Nanobody variants against Terminal repeat-encoded protein

The target was Terminal repeat-encoded protein: MDNIKGIIVTTTCANFKEGGILIINKDLTSLPLEEALERIEIGLETNSNIKLPHKDNKGYSIILPSSIVGYDVHIEEEEL

The starting nanobody, numbered sequentially rather than by an antibody scheme, was: QVQLQESGGGLVQPGGSLRLSCAASGFTFEVSRFSWVRQAPGEGREWVSYISSSGPDTYYADSVKGRFTIARDNVKNTLYLLMDSLKSDDTAVYYCARREYRRVGNILRLVSAVWGQGTQVTVSS

Folding the sequences together gives this model.
């Protein structure tokens, strides 16, 4: 069940390249996406900045919890 | 109503071991994820470990990899954190958390999040 493909975060800030949408996937961050999701959850619950290392581990993306409108967790579709 | 109760904290010397327990009740949802999170004095909460609702998928923060083990007992509805080779930096209140998500196609939506009250772990010589 924990085959997260990506997390789509809707933000109030239009400075992101996707017009207020941040796509968190293996191209953005070196974190396992389960860990990235946990950081988002904790950041929102504690009103703390969410820090995600870049894929190359040479920098960070920082998301202000106050800027997050919502998010969707995309998973791999199960075979029926 | 989901309820979580942590236990097993205490004072331990560096290099020592502890097993934390989190007793869970009130399951009502399709998907749940369990995690351990800790908070050191004067700091924000730090994620420690995950376990999937179906285990065996487990994940660890880099600071605890190789020293801590998360486990789940589905018969007792209890989550565990086995902590070995403890260091002073591990001193914190440890919380268990359960996040319930509803699956809609290939999307998970958060339905609820429940935290326990925490258990104190102190590592000092």
């Amino acid at each position: 069940m924990d085959n997260i493909k990506g997390i789509i975060v809707t933000t109030t800030c239009a400075n992101f390249k996707e017009g207020g949408i941040l796509i968190i996937n293996k191209d953005l961050t070196s974190l396992p996406l389960e860990e990235a999701l946990e950081r988002i959850e904790i950041g929102l619950e504690t009103n703390s900045n969410i820090k995600l290392p870049h894929k190359d581990n040479k920098g960070y993306s920082i998301i202000l919890p106050s800027s997050i409108v919502g998010y969707d967790v995309h998973i791999e579709e199960e075979e029926l | 109503q989901v309820q979580l109760q942590e236990s097993g904290g205490g004072l331990v010397q560096p290099g020592g071991s502890l097993r934390l327990s989190c007793a869970a009740s009130g399951f009502t949802f399709e998907v749940s994820r369990f995690s351990w999170v800790r908070q050191a004095p004067g700091e924000g909460r730090e994620w420690v470990s995950y376990i999937s609702s179906s285990g065996p998928d487990t994940y660890y923060a880099d600071s605890v990899k190789g020293r801590f083990t998360i486990a789940r007992d589905n018969v007792k509805n209890t989550l565990y954190l086995l902590m070995d080779s403890l260091k002073s930096d591990d001193t914190a209140v440890y919380y268990c958390a359960r996040r319930e998500y509803r699956r809609v196609g290939n999307i998970l939506r958060l339905v609820s999040a429940v935290w326990g009250q925490g258990t104190q772990v102190t590592v000092s010589s």

All structures and binding outcomes described here were computed, not measured.

The first step, p.Val31Phe + p.Ser52Phe, was a large predicted regression from the starting design, the initial incumbent. Neither binder residue, in CDR1 and CDR2 respectively, had touched the target steadily. The variant could not be placed reliably; two added rings may have crowded the interface, but no old contact explained the loss.

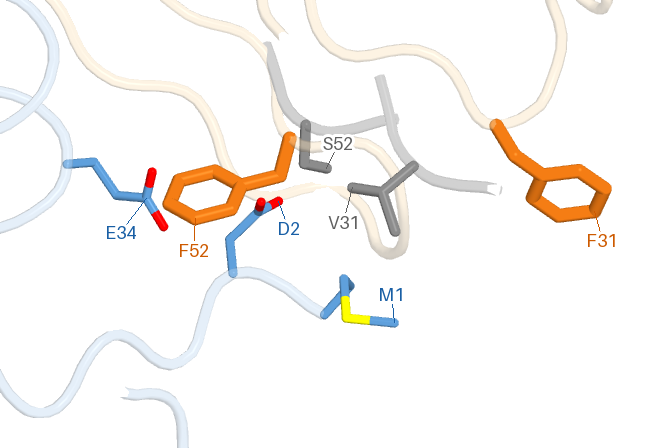
The p.Ser52Phe + p.Val31Phe variant overlaid on the earlier pose, with old side chains gray, new ones orange, and target Met1, Asp2 and Glu34 blue. Each close-up shows one of several predicted models, with close polar atoms joined by dashes; the text goes by what most predictions agree on, which may be fewer bonds.

The mutation p.Ile107Gln made predicted binding much weaker. In CDR3, Ile107 had rested against target Asp72 and His74, and with glutamine no dependable complex emerged. Although those target strand residues were polar, they seemed to suit a branched, nonpolar partner better than a flexible amide.

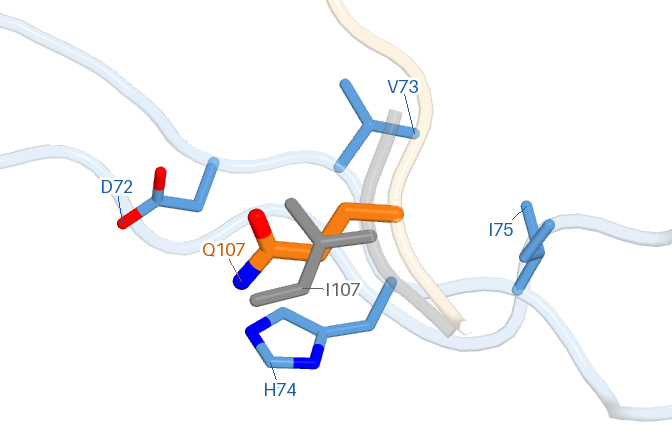
Binder p.Ile107Gln beside target Asp72, Val73, His74 and Ile75.

With p.Tyr59Phe + p.Asn106Phe + p.Arg109Lys in place, the binder was predicted to underperform the incumbent. Its CDR2 Tyr59 had touched target Pro32 and Glu34. In CDR3, Asn106 had met target Ile75 through packing and a backbone hydrogen bond, and Arg109 had formed a salt bridge with target Asp72. The new pose was uncertain, and no single mutation could be blamed.

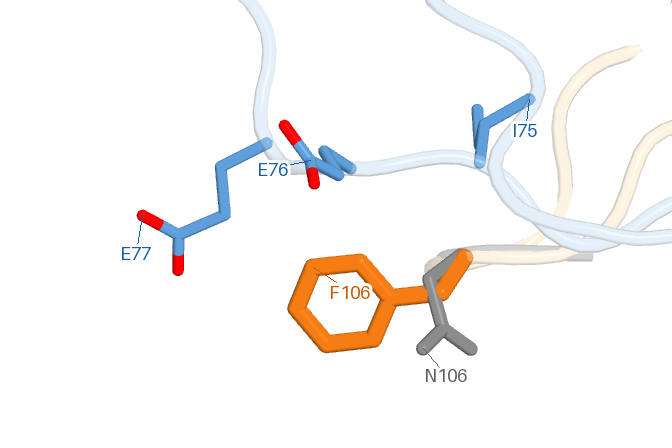
Binder p.Asn106Phe near target Ile75, Glu76 and Glu77.

Given p.Asn106Gly + p.Leu110Ile, the nanobody was expected to bind far worse. Its Leu110 had only grazed target Tyr71, whereas its Asn106 had paired with the target backbone. Glycine can make the same bond, but its flexibility may have loosened CDR3, an inference with no reliable structure to support it.

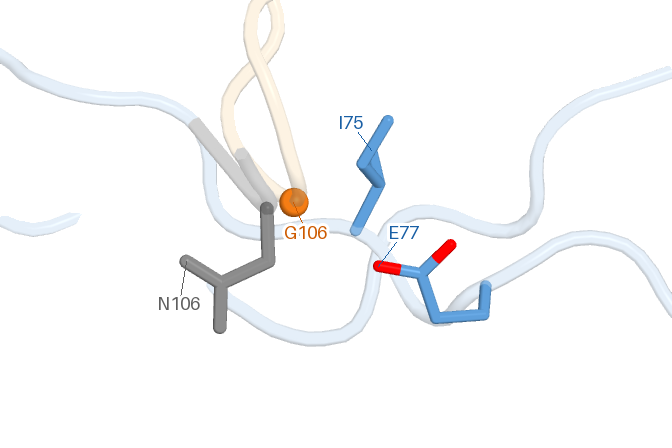
Binder p.Asn106Gly with target Ile75 and Glu77.

Upon p.Arg99Asn, the complex was predicted to form less readily. Arg99 of CDR3 had made salt bridges to Glu38 and Glu41 on a target helix. The variant's placement was unresolved, but a short, neutral amide probably lacked both the reach and the charge to engage these carboxylates.

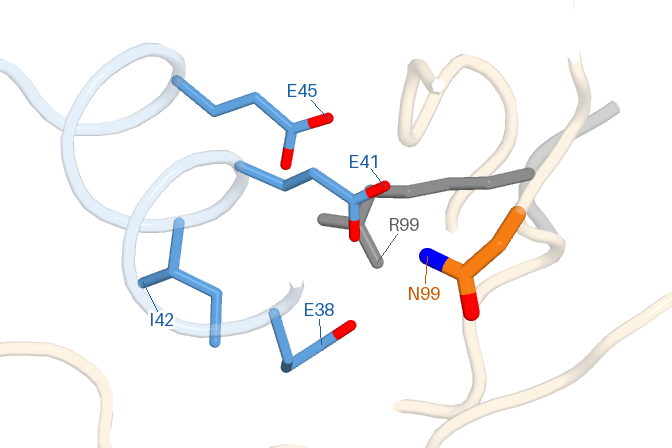
The p.Arg99Asn variant laid onto the earlier pose, by target Glu38, Glu41, Ile42 and Glu45.

Under p.Arg33His + p.Arg103Phe + p.Arg109Lys, the modelled interface became much weaker. Arg33 of CDR1 had engaged the target through a salt bridge to Glu41, packing against Leu37 and a hydrogen bond to the Glu34 backbone. Arg103 of CDR3 had touched target Ile75 and paired with Glu78. No convincing pose remained, plausibly because two positive charges facing an acidic surface were gone.

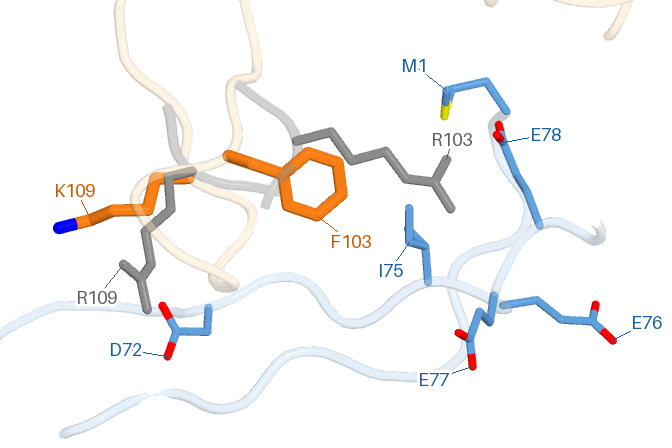
Binder p.Arg103Phe + p.Arg109Lys overlaid on the earlier pose, with target Met1, Asp72 and Ile75 through Glu78.

The next step, p.Tyr59Glu + p.Arg99Gln + p.Asn106Ser, was a large computed setback. It neutralized the binder side chain that had bridged target Glu38 and Glu41, and put an acid where a ring had met target Glu34. Lost attraction and added repulsion were both plausible, though the new contacts could not be established.

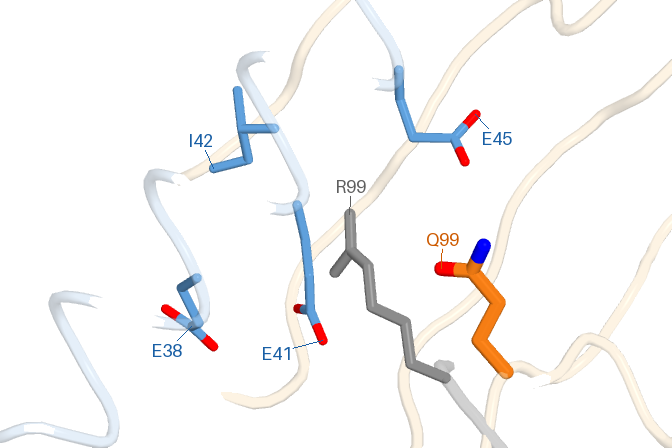
Binder p.Arg99Gln facing target Glu38, Glu41, Ile42 and Glu45.

The pair p.Val104Pro + p.Asn106Gly weakened predicted binding. Val104 of CDR3 had made no lasting target contact, but proline restricts a backbone and glycine frees it. Together they may have reshaped the loop approaching target Ile75, although the model was too uncertain to show this.

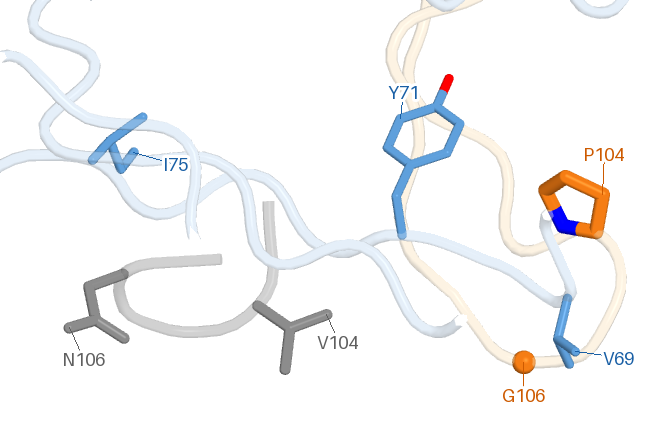
Binder p.Asn106Gly + p.Val104Pro superposed on the earlier pose, near target Val69, Tyr71 and Ile75.

With p.Arg99Phe + p.Arg103Lys in place, the modelled binder fell far short of the incumbent and had no well-defined position on the target. Lysine kept the charge that had paired with target Glu78, but phenylalanine could not replace the salt bridges to target Glu38 and Glu41. This again suggested a need for positive charge at binder position 99.

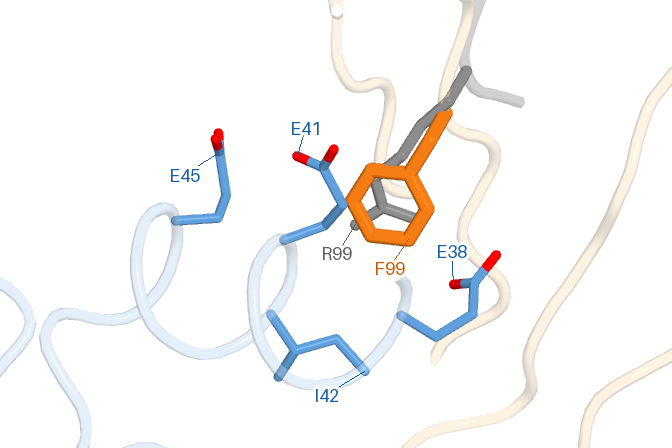
Binder p.Arg99Phe beside target Glu38, Glu41, Ile42 and Glu45.

Given p.Tyr50His + p.Asn106Glu + p.Ile107Val, the nanobody was expected to bind better, and it became the incumbent. In CDR2, His50 lay against target Glu38, where tyrosine had touched both Glu34 and Glu38. Binder Glu106 kept the backbone bond to target Ile75 but lost the packing, while the smaller Val107 preserved the contacts with target Asp72 and His74. These contacts did not explain the gain.

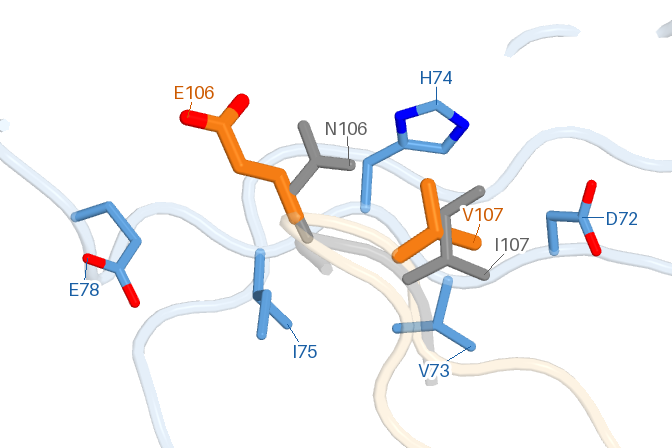
Binder p.Ile107Val + p.Asn106Glu along target Asp72 through Ile75, with Glu78.

Upon p.Glu106Asn, the complex was predicted to form much more readily, and this reversion was carried forward with binder His50 and Val107. The backbone bond to target Ile75 persisted, and the asparagine also touched target Glu77. Removing a negative charge near the target's run of glutamates probably relieved repulsion. The preceding gain thus appeared to come from binder position 50, 107 or both.

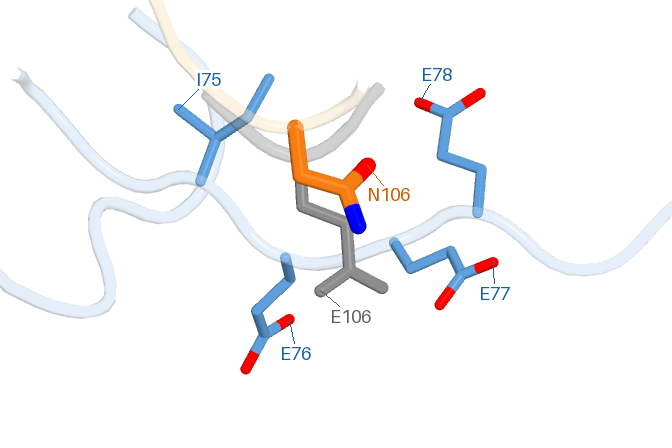
Binder p.Glu106Asn near target Ile75, Glu76, Glu77 and Glu78.

Under p.Leu108Phe, the computed interface became far weaker. This CDR3 position kept its backbone bond to target Val73 and its contact with Ile75, and the ring also reached target Met1. Elsewhere, binder Val37 lost target Ile42, binder Trp47 moved from target Glu35 to Ile42, and binder Arg103 lost target Ile75. The larger side chain seemed to disturb the wider fit, despite a new hydrogen bond from binder Tyr101 to target Tyr71.

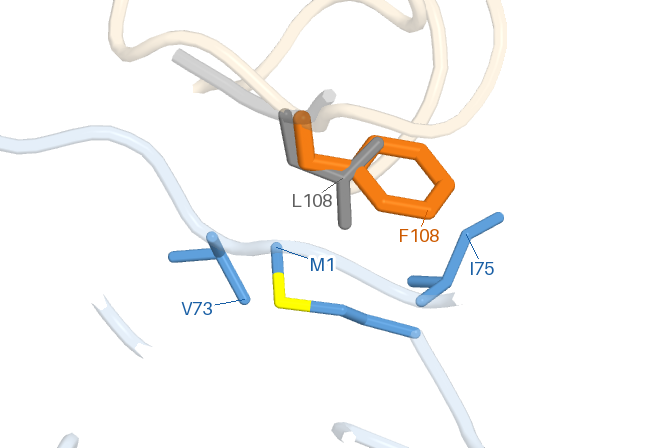
Binder p.Leu108Phe among target Met1, Val73 and Ile75.

The step p.Arg33Tyr + p.Tyr59His + p.Tyr101Phe was a steep predicted regression, and the pose shifted. Binder position 33 exchanged salt bridges to target Glu38 and Glu41, and packing against Met1 and Leu37, for contact with Ile4. Lacking a hydroxyl, CDR3 Phe101 lost the hydrogen bond to target Glu41 and met Val73 instead. Binder His59 gained a hydrogen bond to target Glu34, apparently too little to offset the polar contacts lost along the helix.

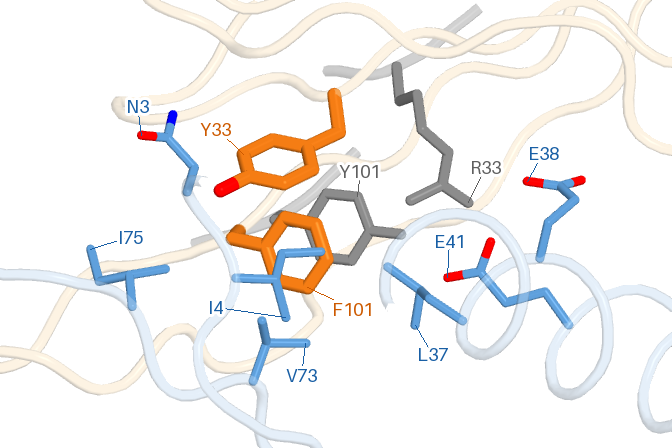
Binder p.Arg33Tyr + p.Tyr101Phe with target residues including Ile4, Leu37, Glu38, Glu41 and Val73.

On its own, p.Arg33Asn made predicted binding much weaker and left no trustworthy pose. This isolated the importance of the binder's Arg33, which had reached target Glu38 and Glu41 while lying against Met1 and Leu37. Asparagine presumably offered neither the charged tip nor the long aliphatic stem for that dual role.

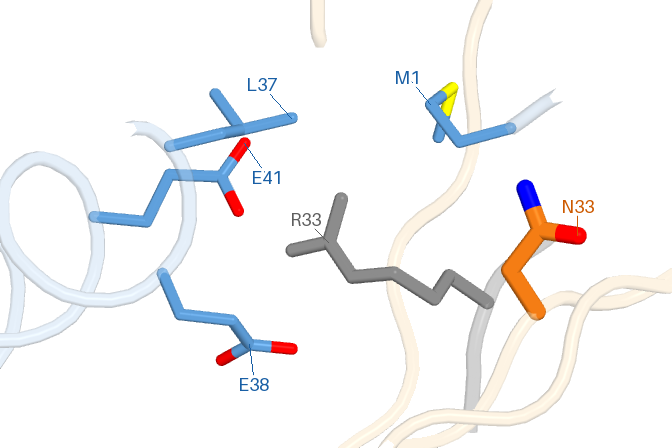
The p.Arg33Asn variant laid onto the earlier pose, by target Met1, Leu37, Glu38 and Glu41.

With p.Ser35Gly + p.Arg99Asn + p.Asn106Asp in place, the binder was predicted to trail the incumbent badly. It lacked the CDR1 hydroxyl that had bonded to target Glu38 and the arginine that by then bridged target Glu38, Glu41 and Glu45. It also carried an acid at the position that had touched target Glu77. Any of these could have contributed, and the resulting geometry was unclear.

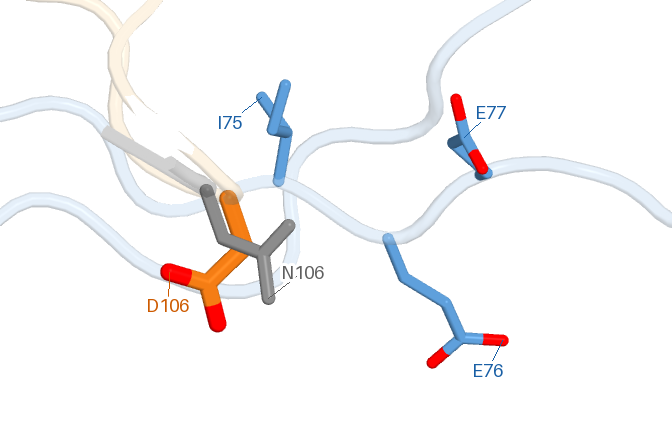
Binder p.Asn106Asp beside target Ile75, Glu76 and Glu77.

Given p.Val31Tyr + p.His50Tyr + p.Asp57Asn, the nanobody was expected to bind much worse. In the incumbent, His50 touched target Glu34 and Glu38 and hydrogen-bonded to the latter; tyrosine kept only the Glu38 packing. Binder Tyr31 and Asn57 merely brushed target Met1 and Glu34, respectively, and binder Ala113 lost target Glu45. The compact imidazole may have suited target Glu38 better, though this step did not isolate it.

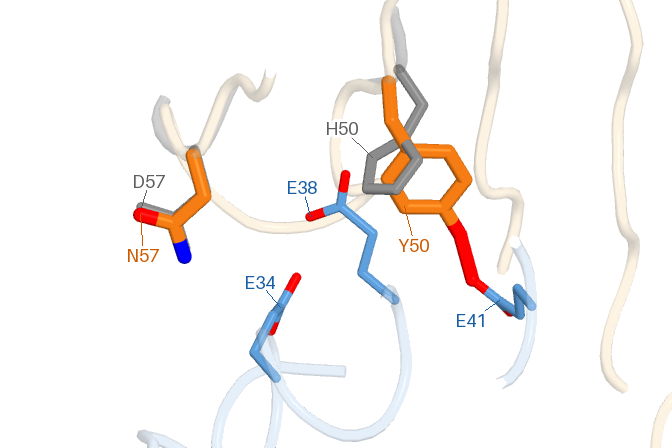
Binder p.His50Tyr + p.Asp57Asn near target Glu34, Glu38 and Glu41, with the old binder laid onto the new pose.

Upon p.His50Tyr + p.Asp57Ser + p.Asn106Thr, the modelled complex formed far less readily, with no settled arrangement. Asp57 of CDR2 had lacked a steady partner, so the likelier causes were the loss of the histidine's bond to target Glu38 or a branched threonine disturbing the backbone pairing with target Ile75.

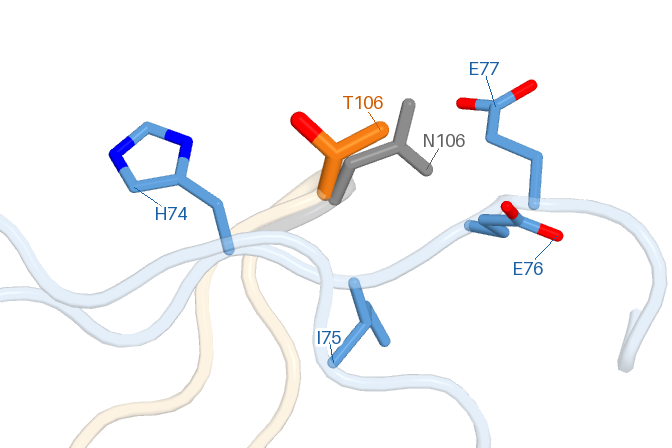
Binder p.Asn106Thr alongside target His74, Ile75, Glu76 and Glu77.

Under p.Ser54Asp + p.Gly55Asp, the predicted interface became stronger, and both mutations were kept. Neither CDR2 position had previously held a steady contact. Now both aspartates lay against target Met1, with Asp54 hydrogen-bonding to the backbone of target Asp2 and Asp55 touching that residue. Binder Ser52 gained a bond to the target Met1 backbone, while binder Arg99 lost its packing against target Glu41 but kept the salt bridge. The pair probably helped by securing the target's amino-terminal segment.

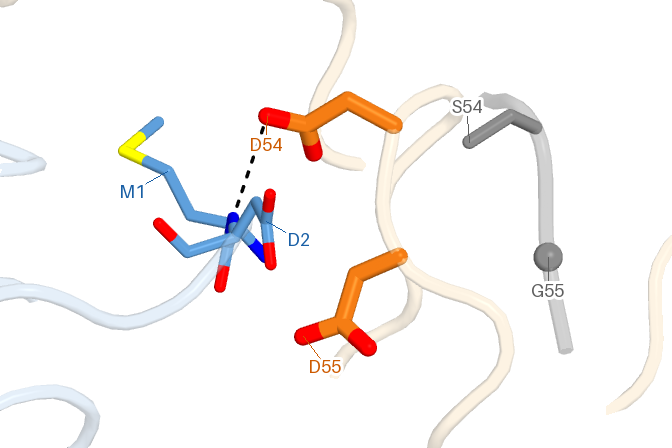
Binder p.Gly55Asp + p.Ser54Asp at target Met1 and Asp2, with the old binder laid onto the new pose.

The best design overall, predicted to bind far better than the start, carried p.Tyr50His + p.Ser54Asp + p.Gly55Asp + p.Ile107Val: QVQLQESGGGLVQPGGSLRLSCAASGFTFEVSRFSWVRQAPGEGREWVSHISSDDPDTYYADSVKGRFTIARDNVKNTLYLLMDSLKSDDTAVYYCARREYRRVGNVLRLVSAVWGQGTQVTVSS

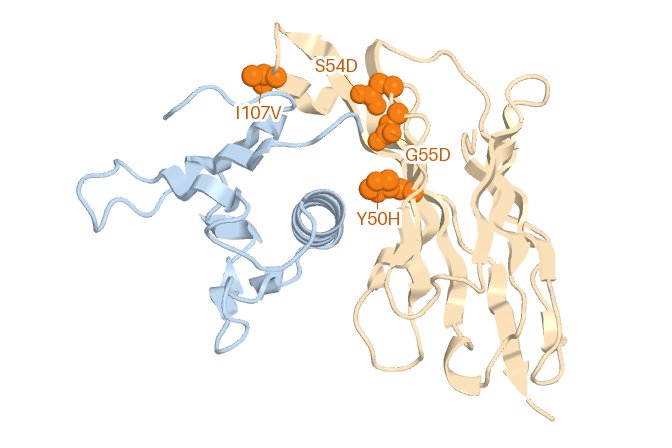
The whole final complex, with the target pale blue, the binder pale orange and side chains differing from the start as orange spheres.

Against the target's acidic helix, the predictions favored long, positive side chains at binder positions 33 and 99, accompanied by the hydrogen-bond donors Ser35, His50 and Tyr101. The binder's framework residues Val37, Arg45, Trp47 and Trp115 also packed there but were never varied. Along target Asp72 to Ile75, the favored CDR3 made backbone bonds through a neutral Asn106 and through Leu108, with a branched, nonpolar residue at 107 and Arg109 paired to target Asp72. Added acids were favored as a pair at binder positions 54 and 55, beside the target's amino terminus. The predictions argued against replacing the binder's Arg33 or Arg99 with neutral residues, and against an acid at its position 106, glutamine at 107 or a bulky ring at 108.